A protein surface that mixes charged side chains, nonpolar patches and exposed backbone poses a chemical problem: a binder must fit the nonpolar parts closely while compensating the polar groups it takes out of water. Here that surface belongs to a helix-turn-helix transcriptional regulator from Bradyrhizobium, possibly a single domain of it, and the binder is an antibody Fv.

Target sequence: MIDGGALDDASVAALADRLGVSSRHLARLFERYVGASPQQVAKTRRVQRAKRLLDETTEPLAQIAYRAGFGSVRQFNAAFRELYGRSPSSIRHRLKVFA

Starting design: VH: QVQLVQSGAEVKKPGASVKVSCKASGYTFTDHFLHWVRQAPGQGLEWVGWILPDSGAHFYAQKFRGRVTMTRDTSISTAYMELSRLRSDDTAVYYCARLAGGGDADDPGYWGRGTLVTVSS VL: QAVLTQPPSVSGAPGQRVTISCTGSSSNGGVSEYVHWYQQLPGTAPKLLIYGTSNRPSGVPDRFSGSKSGTSASLAITGLQAEDEADYYCQSHDTKSARVVFGGGTQLTVL

In silico complex, binder last:
Amino acid sequence: MIDGGALDDASVAALADRLGVSSRHLARLFERYVGASPQQVAKTRRVQRAKRLLDETTEPLAQIAYRAGFGSVRQFNAAFRELYGRSPSSIRHRLKVFA
Amino acid sequence: QVQLVQSGAEVKKPGASVKVSCKASGYTFTDHFLHWVRQAPGQGLEWVGWILPDSGAHFYAQKFRGRVTMTRDTSISTAYMELSRLRSDDTAVYYCARLAGGGDADDPGYWGRGTLVTVSS
Amino acid sequence: QAVLTQPPSVSGAPGQRVTISCTGSSSNGGVSEYVHWYQQLPGTAPKLLIYGTSNRPSGVPDRFSGSKSGTSASLAITGLQAEDEADYYCQSHDTKSARVVFGGGTQLTVL
Repeated sequence: MIDGGALDDASVAALADRLGVSSRHLARLFERYVGASPQQVAKTRRVQRAKRLLDETTEPLAQIAYRAGFGSVRQFNAAFRELYGRSPSSIRHRLKVFA
Repeated sequence: QVQLVQSGAEVKKPGASVKVSCKASGYTFTDHFLHWVRQAPGQGLEWVGWILPDSGAHFYAQKFRGRVTMTRDTSISTAYMELSRLRSDDTAVYYCARLAGGGDADDPGYWGRGTLVTVSS
Repeated sequence: QAVLTQPPSVSGAPGQRVTISCTGSSSNGGVSEYVHWYQQLPGTAPKLLIYGTSNRPSGVPDRFSGSKSGTSASLAITGLQAEDEADYYCQSHDTKSARVVFGGGTQLTVL
């Protein structure tokens, strides 16, 4: 049921509609069976997408944040730090070991 | 309340430059991407680029690379778009806007009222 | 290179339902699953109508709704009213870059 991008906020509303339940009811089902809300799962997926872009590209962090689906740099940095324990920029600075 | 207040209309000759400003209020200016979008008379919306005011990072549509510069002054919460080597087909209303960029459902978009730039001989 | 294609015009009578499609295509990659819709009344700035494909901001009537299936998004307007006569734009971004993509716009006429 759950694939990579299906659980972003827009996808959550669409999924609730497909299942014939309210978004609030869907959130309760996620908490009970997944241990996280649909919005939290979608946010985690966006952060993981950003991490893959960070690992696979040399793109600037702002472009990575935007491509991953964040419109707020504050939310991007907070969510990334929550999941990975450090800022996106600190990962890039460690990779600059040659200087 | 979120507001994006733009500078006034401009009349320019071909070959000149124009710099449009966008003063933000009602939110933390450095937290959000700010976009520039233009609309020629009778035409659709055309994205010019975005700036992230925190760092000054920017990304321009390919059509405008080499002619557009987006900057900001965080001390007065103001973004700028400068377009050089103007042509008559640059005549348009230029909007600054906060757009929802991906999945940010808690951040509805806001638009400035637009700045008419007229390029004529 | 992502493109969002909208019909140039649609029409409907008062009280009816209309839909406006927004179909993504790209030679190098796809269009983001996040589709936003704007209403633009003549002589005004665009106004956000739907964000994140299906969410309505506060103050937008529930007769406006959004959905998406595959690469195609739709804006539905039920109970069509004369004041709905406007241009409608979809917007997303290219999944392979940080570019924003607007659809070409759809002129809605209320008959």

Every structure here is predicted, and every binding outcome is inferred from those predictions, not measured. Antibody residues are marked heavy or light and numbered sequentially along each chain; unmarked residues belong to the target. Each variant is compared with its parent, the best design up to that point.

What does heavy Ala105Lys do in CDR-H3? It is computed to be neutral. Alanine rests against Asp9, whereas lysine only grazes it, and the opposite charges form no salt bridge. Heavy Asp31 gains a backbone hydrogen bond to Ser72, but the parent stays.

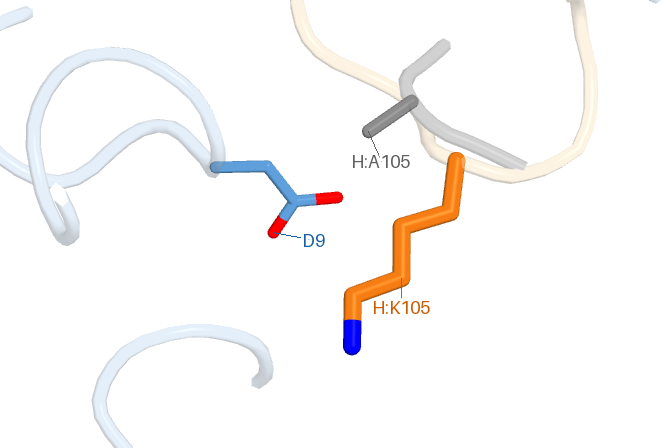
Heavy Ala105Lys is shown with Asp9, with the old side chain gray, the new one orange and the target blue. Only one of the repeated predictions is pictured each time, with dashes for its possible hydrogen bonds; the description keeps to bonds found in a majority of the models.

How does heavy Trp50Asn fare in CDR-H2? This substitution is computed to be strongly unfavorable. Tryptophan lies against Ala62, Gln63 and Tyr66 on a target helix, and with asparagine no reliable pose emerges. A small polar amide probably cannot replace the broad ring.

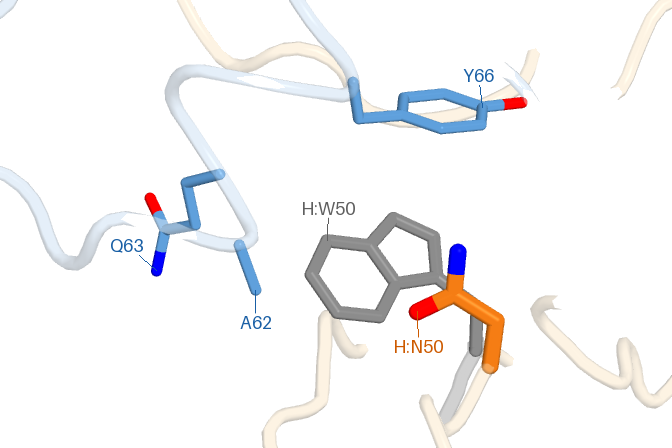
Heavy Trp50Asn is laid onto the parent's pose beside Ala62, Gln63 and Tyr66.

What follows from heavy Gly101Ile in CDR-H3? The change is computed to be favorable, and this variant becomes the parent. Glycine hardly reaches Gly71, while isoleucine packs against Tyr66 and Gly69, plausibly filling space where the helix meets a loop. Nearby, heavy Gly103 gains a backbone hydrogen bond with Ala10, although heavy Asp104 comes close to the like-charged Asp9.

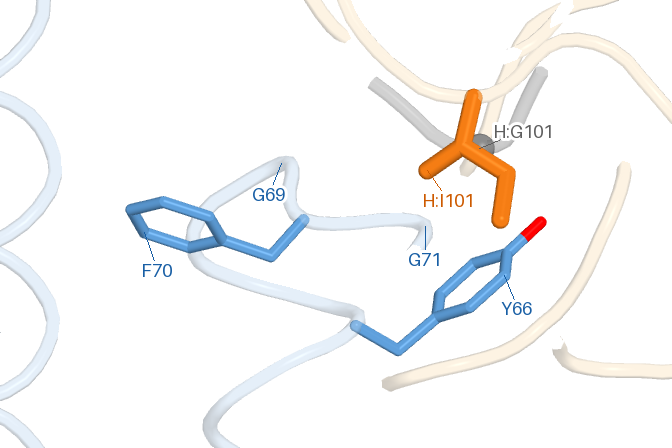
Heavy Gly101Ile appears with Tyr66, Gly69, Phe70 and Gly71.

And heavy Gly103Asp, in the same loop? It too is computed to be favorable and is carried forward. Aspartate gives up the Ala10 bond and only brushes Ala42 and Arg46, so the benefit may be indirect. Heavy Phe33 gains a backbone-to-backbone hydrogen bond with Gly71, light His93 bonds to the Arg67 backbone, and heavy Asp104 no longer sits close to Asp9. Against this, heavy Asp104 loses a salt bridge with Arg46, and heavy Leu52 loses its packing on Ala62.

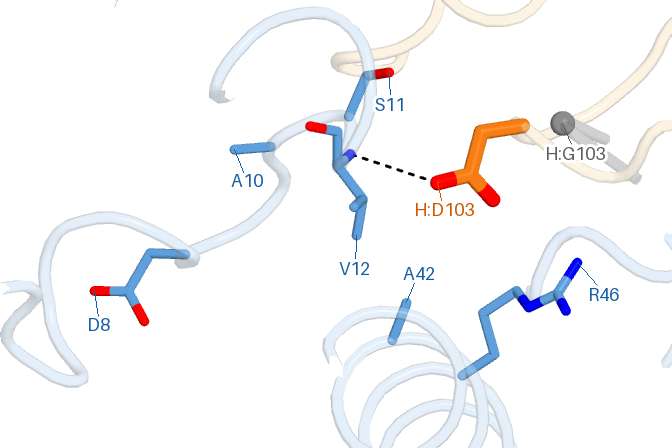
Heavy Gly103Asp is drawn with target residues including Ala10, Ala42 and Arg46.

What is the effect of light Ser54Ile in CDR-L2? Predicted binding is about the same, so serine stays. Serine skims Ser11, Ala13 and Ala14, and isoleucine settles against Ala13. That added nonpolar contact appears to be worth little.

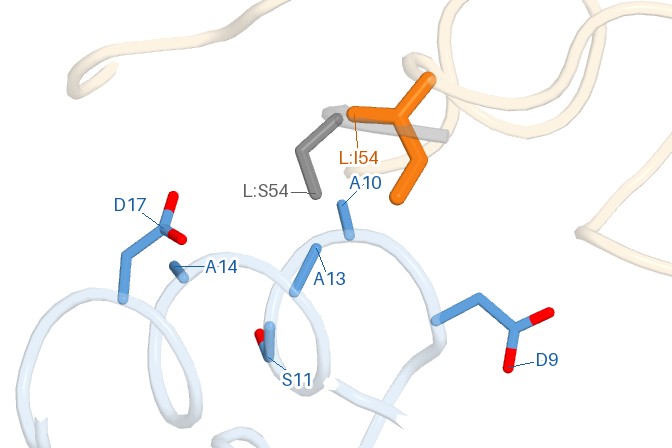
Light Ser54Ile is shown near Ser11, Ala13 and Ala14.

How does light Val100Ile in CDR-L3 compare with the parent? It is computed to be highly unfavorable. Valine sits against Tyr66, but the isoleucine variant cannot be placed with confidence. Since isoleucine is only one carbon larger, the fit here is probably tight.

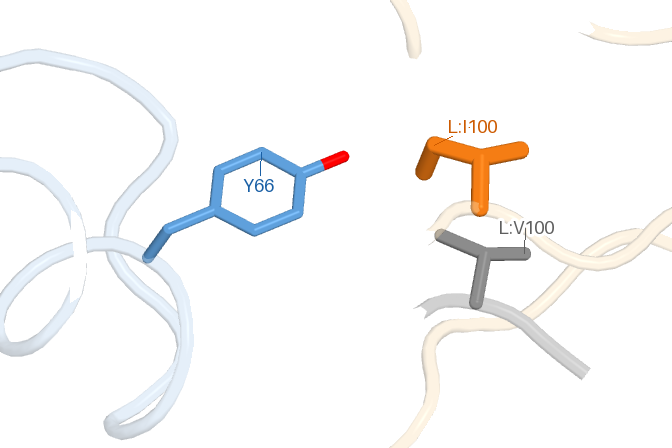
Light Val100Ile appears beside Tyr66.

What happens with heavy Ala57Leu in CDR-H2? The computed effect is strongly unfavorable. Alanine lightly touches Ala62, while leucine reaches Pro60. Heavy Phe33 picks up Val73 but loses its Gly71 bond, heavy Trp50 loses Ala62, and light Val100 loses Tyr66. The extra bulk seems to shift the binder away from more valuable contacts.

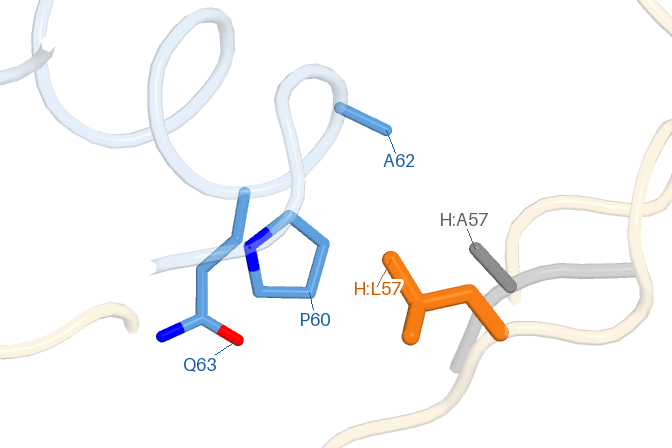
Heavy Ala57Leu is drawn with Pro60, Ala62 and Gln63.

What does heavy Phe33Ile do in CDR-H1? It is computed to be very unfavorable. Phenylalanine contacts Ala62, Tyr66 and Gly71 while its backbone bonds to Gly71; isoleucine leaves the pose uncertain. Both are hydrophobic, so the ring's reach and flat shape probably matter.

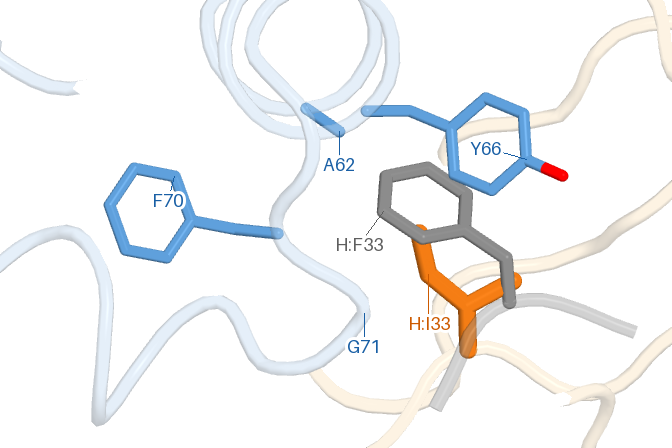
Heavy Phe33Ile is shown among Ala62, Tyr66, Phe70 and Gly71.

How does the design respond to light Lys96Asn in CDR-L3? The substitution is computed to be neutral and is not kept. Lysine has only glancing contact with Glu59 and Arg67, and asparagine with Arg67 alone, so there is apparently little to lose.

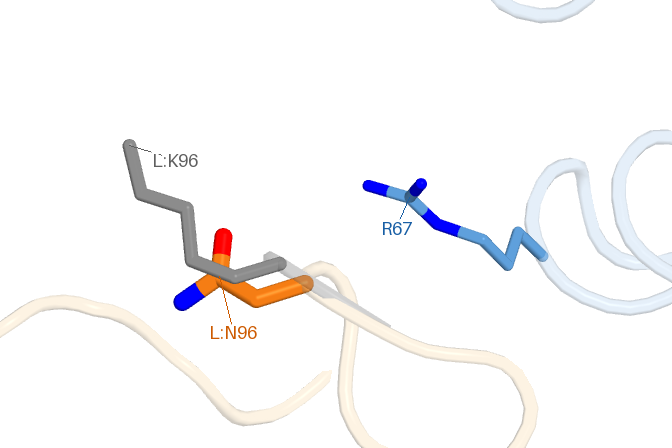
Light Lys96Asn appears with Arg67.

What comes of light Gly52Arg in CDR-L2? It is computed to be unfavorable by a wide margin. Glycine just reaches Ser11, and arginine finds no stable partner. Heavy Ile101 gains contact with Gly71, while light His93 loses its Arg67 bond and light Ala98 its packing on Tyr66. A large charged group may be hard to accommodate here, though the contacts do not fully explain the drop.

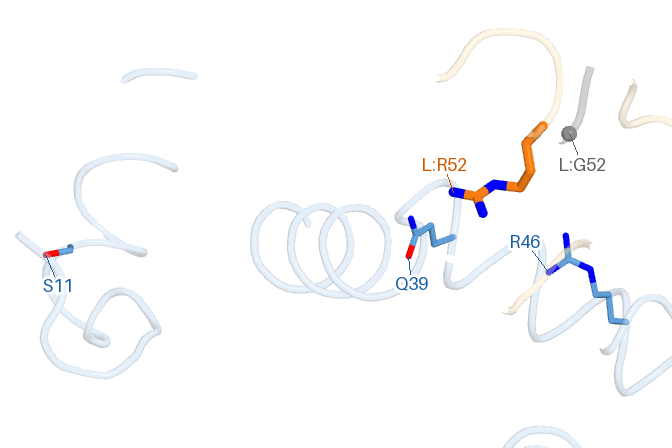
Light Gly52Arg is drawn with Ser11, Gln39 and Arg46.

What about light Ser54Thr, also in CDR-L2? The computed result is essentially unchanged, and the parent stands. Threonine trades serine's faint contacts for packing against Ala10, and light Ala98 loses Tyr66. As with isoleucine, closer contact with this helix brings no net gain.

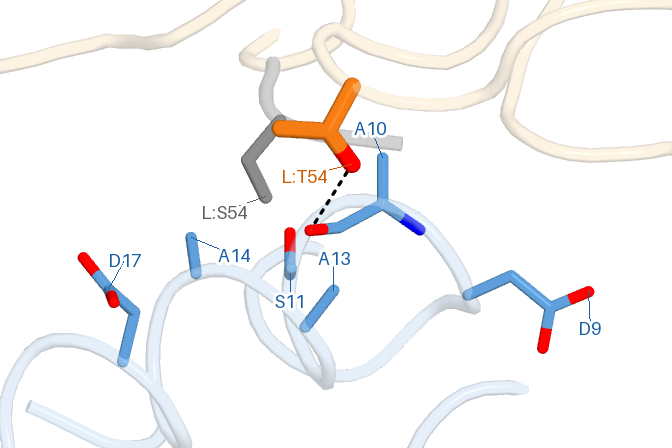
Light Ser54Thr is shown near Ala10, Ser11, Ala13 and Ala14.

How does heavy Ile101Phe fare in CDR-H3? This variant is computed to be strongly unfavorable. In the parent, isoleucine fits against Tyr66, Gly69 and Phe70; with phenylalanine there is no dependable pose. The ring is probably too large or rigid for the space.

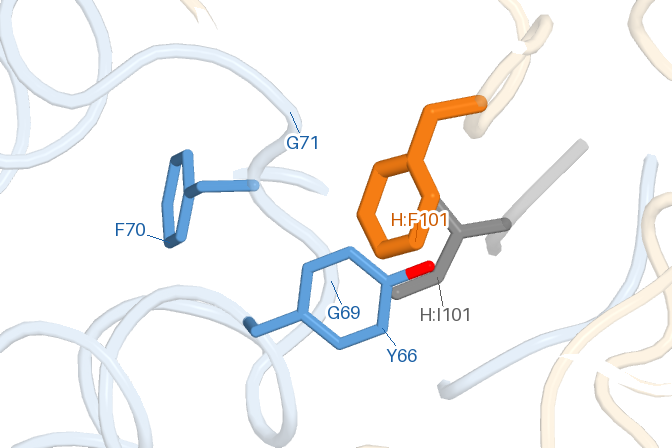
Heavy Ile101Phe appears with Tyr66, Gly69, Phe70 and Gly71.

What if the substitution is heavy Ile101Leu? It is computed to make little difference, so isoleucine remains. Leucine, of equal size, covers the same Tyr66, Gly69 and Phe70. The bond between heavy Phe33 and Gly71 disappears without evident cost.

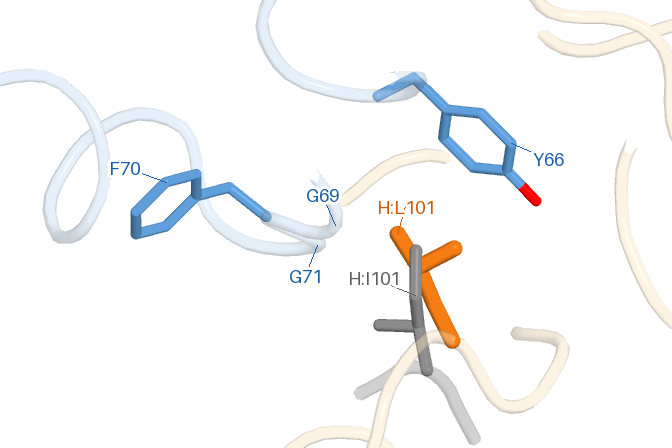
Heavy Ile101Leu is drawn beside Tyr66, Gly69, Phe70 and Gly71.

And heavy Ile101Thr? This is also computed to be neutral, leaving the parent in place. Threonine keeps isoleucine's contacts and adds Gly71. Because a hydroxyl is tolerated, moderate size seems to matter more here than strict hydrophobicity.

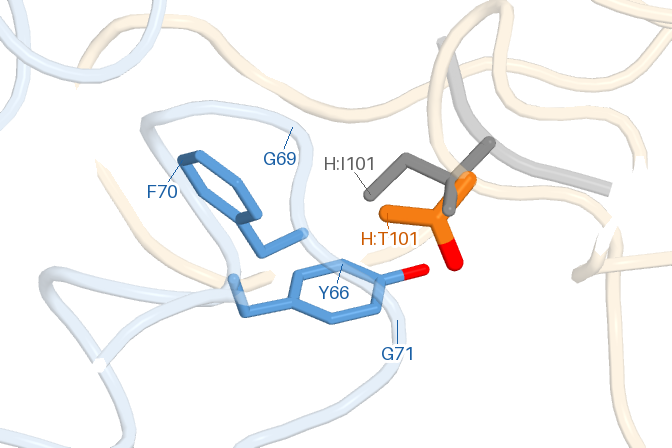
Heavy Ile101Thr is shown with Tyr66, Gly69, Phe70 and Gly71.

What does heavy His32Leu change in CDR-H1? It is computed to be unfavorable. Histidine grazes Gly71 and Ser72, whereas leucine presses on Ser72, and heavy Phe33 loses its Gly71 bond. Heavy Ile101Leu tolerates that same loss, so it is an incomplete explanation; leucine may also be a poor match for the polar serine.

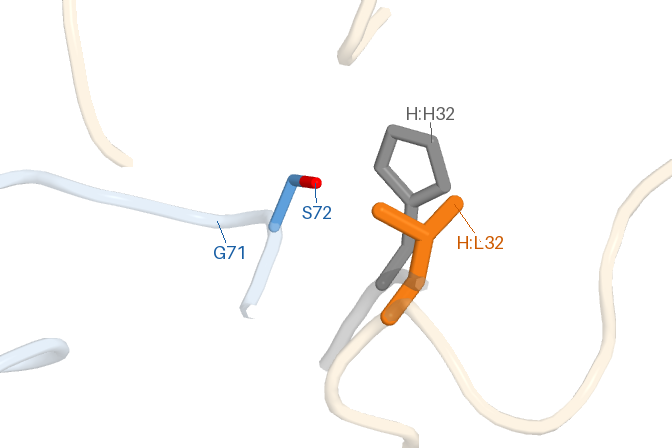
Heavy His32Leu appears beside Gly71 and Ser72.

How does heavy Gly102Asn in CDR-H3 compare? It is computed to be favorable and becomes the parent. Glycine scarcely meets Gly69, but asparagine hydrogen-bonds to that residue's backbone and lies against Arg46. The amide likely suits the exposed loop backbone well enough to outweigh the lost contact between light Ala98 and Tyr66.

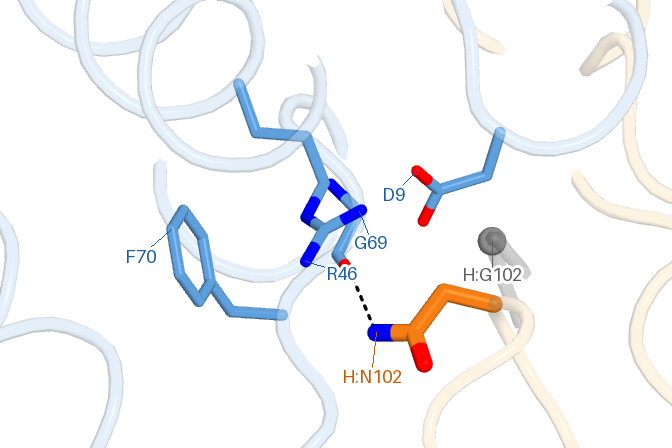
Heavy Gly102Asn is drawn with Asp9, Arg46, Gly69 and Phe70.

What happens with light His93Tyr in CDR-L3? The change is computed to be highly unfavorable. Histidine packs against Tyr66, while tyrosine only skims Arg49 and the stretch from Tyr66 to Gly69. Heavy Asp107 gains contact with Gly71, but light Ala98 loses Gln63. The larger ring probably cannot sit where histidine does.

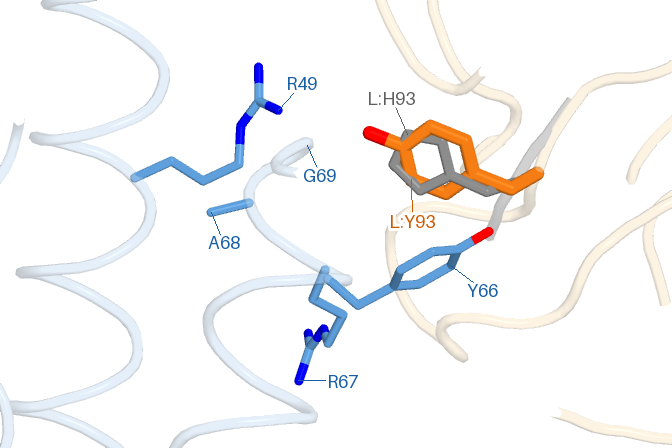
Light His93Tyr is shown with Arg49, Tyr66, Arg67, Ala68 and Gly69.

The best design overall carries heavy Gly101Ile, Gly102Asn and Gly103Asp. It is computed to be far more favorable than the start, and its interface is predicted with confidence.

Final design: VH: QVQLVQSGAEVKKPGASVKVSCKASGYTFTDHFLHWVRQAPGQGLEWVGWILPDSGAHFYAQKFRGRVTMTRDTSISTAYMELSRLRSDDTAVYYCARLAINDDADDPGYWGRGTLVTVSS VL: QAVLTQPPSVSGAPGQRVTISCTGSSSNGGVSEYVHWYQQLPGTAPKLLIYGTSNRPSGVPDRFSGSKSGTSASLAITGLQAEDEADYYCQSHDTKSARVVFGGGTQLTVL

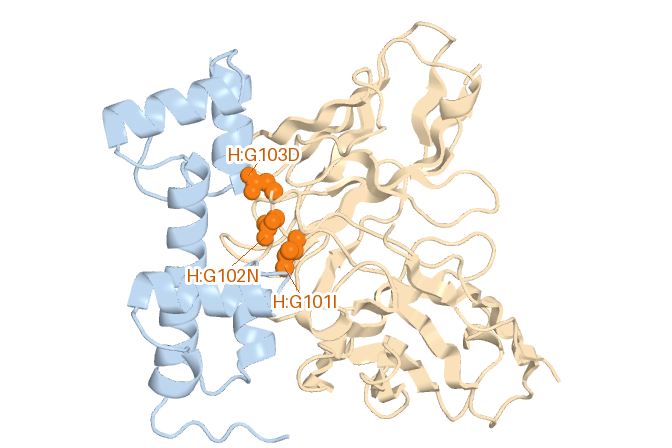
The whole final complex is shown with the target pale blue, the binder pale orange and the side chains that differ from the start as orange spheres.

The predictions favor a binder that closely surrounds Tyr66, using heavy Phe33, His35, Trp50 and Ile101 together with light His93 and Val100. They favor keeping broad aromatic rings at heavy 33 and 50, histidine at light 93 and valine at light 100. Along the target loop at Gly69, they favor a medium-sized side chain at heavy 101 (isoleucine, leucine or threonine) and an amide that can bond to backbone at heavy 102. Aspartate is preferred to glycine at heavy 103, perhaps indirectly.

Around this core, the modelled interface includes a salt bridge from heavy Asp31 to Arg74 and hydrogen bonds from light Tyr34 to Arg46 and light Thr95 to Arg67, though no variant tests these positions. The substitutions tried at heavy 105, light 54 and light 96 matter little. The predictions disfavor leucine at heavy 32, an aromatic ring at heavy 101, and added bulk at heavy 57 or light 52, 93 and 100.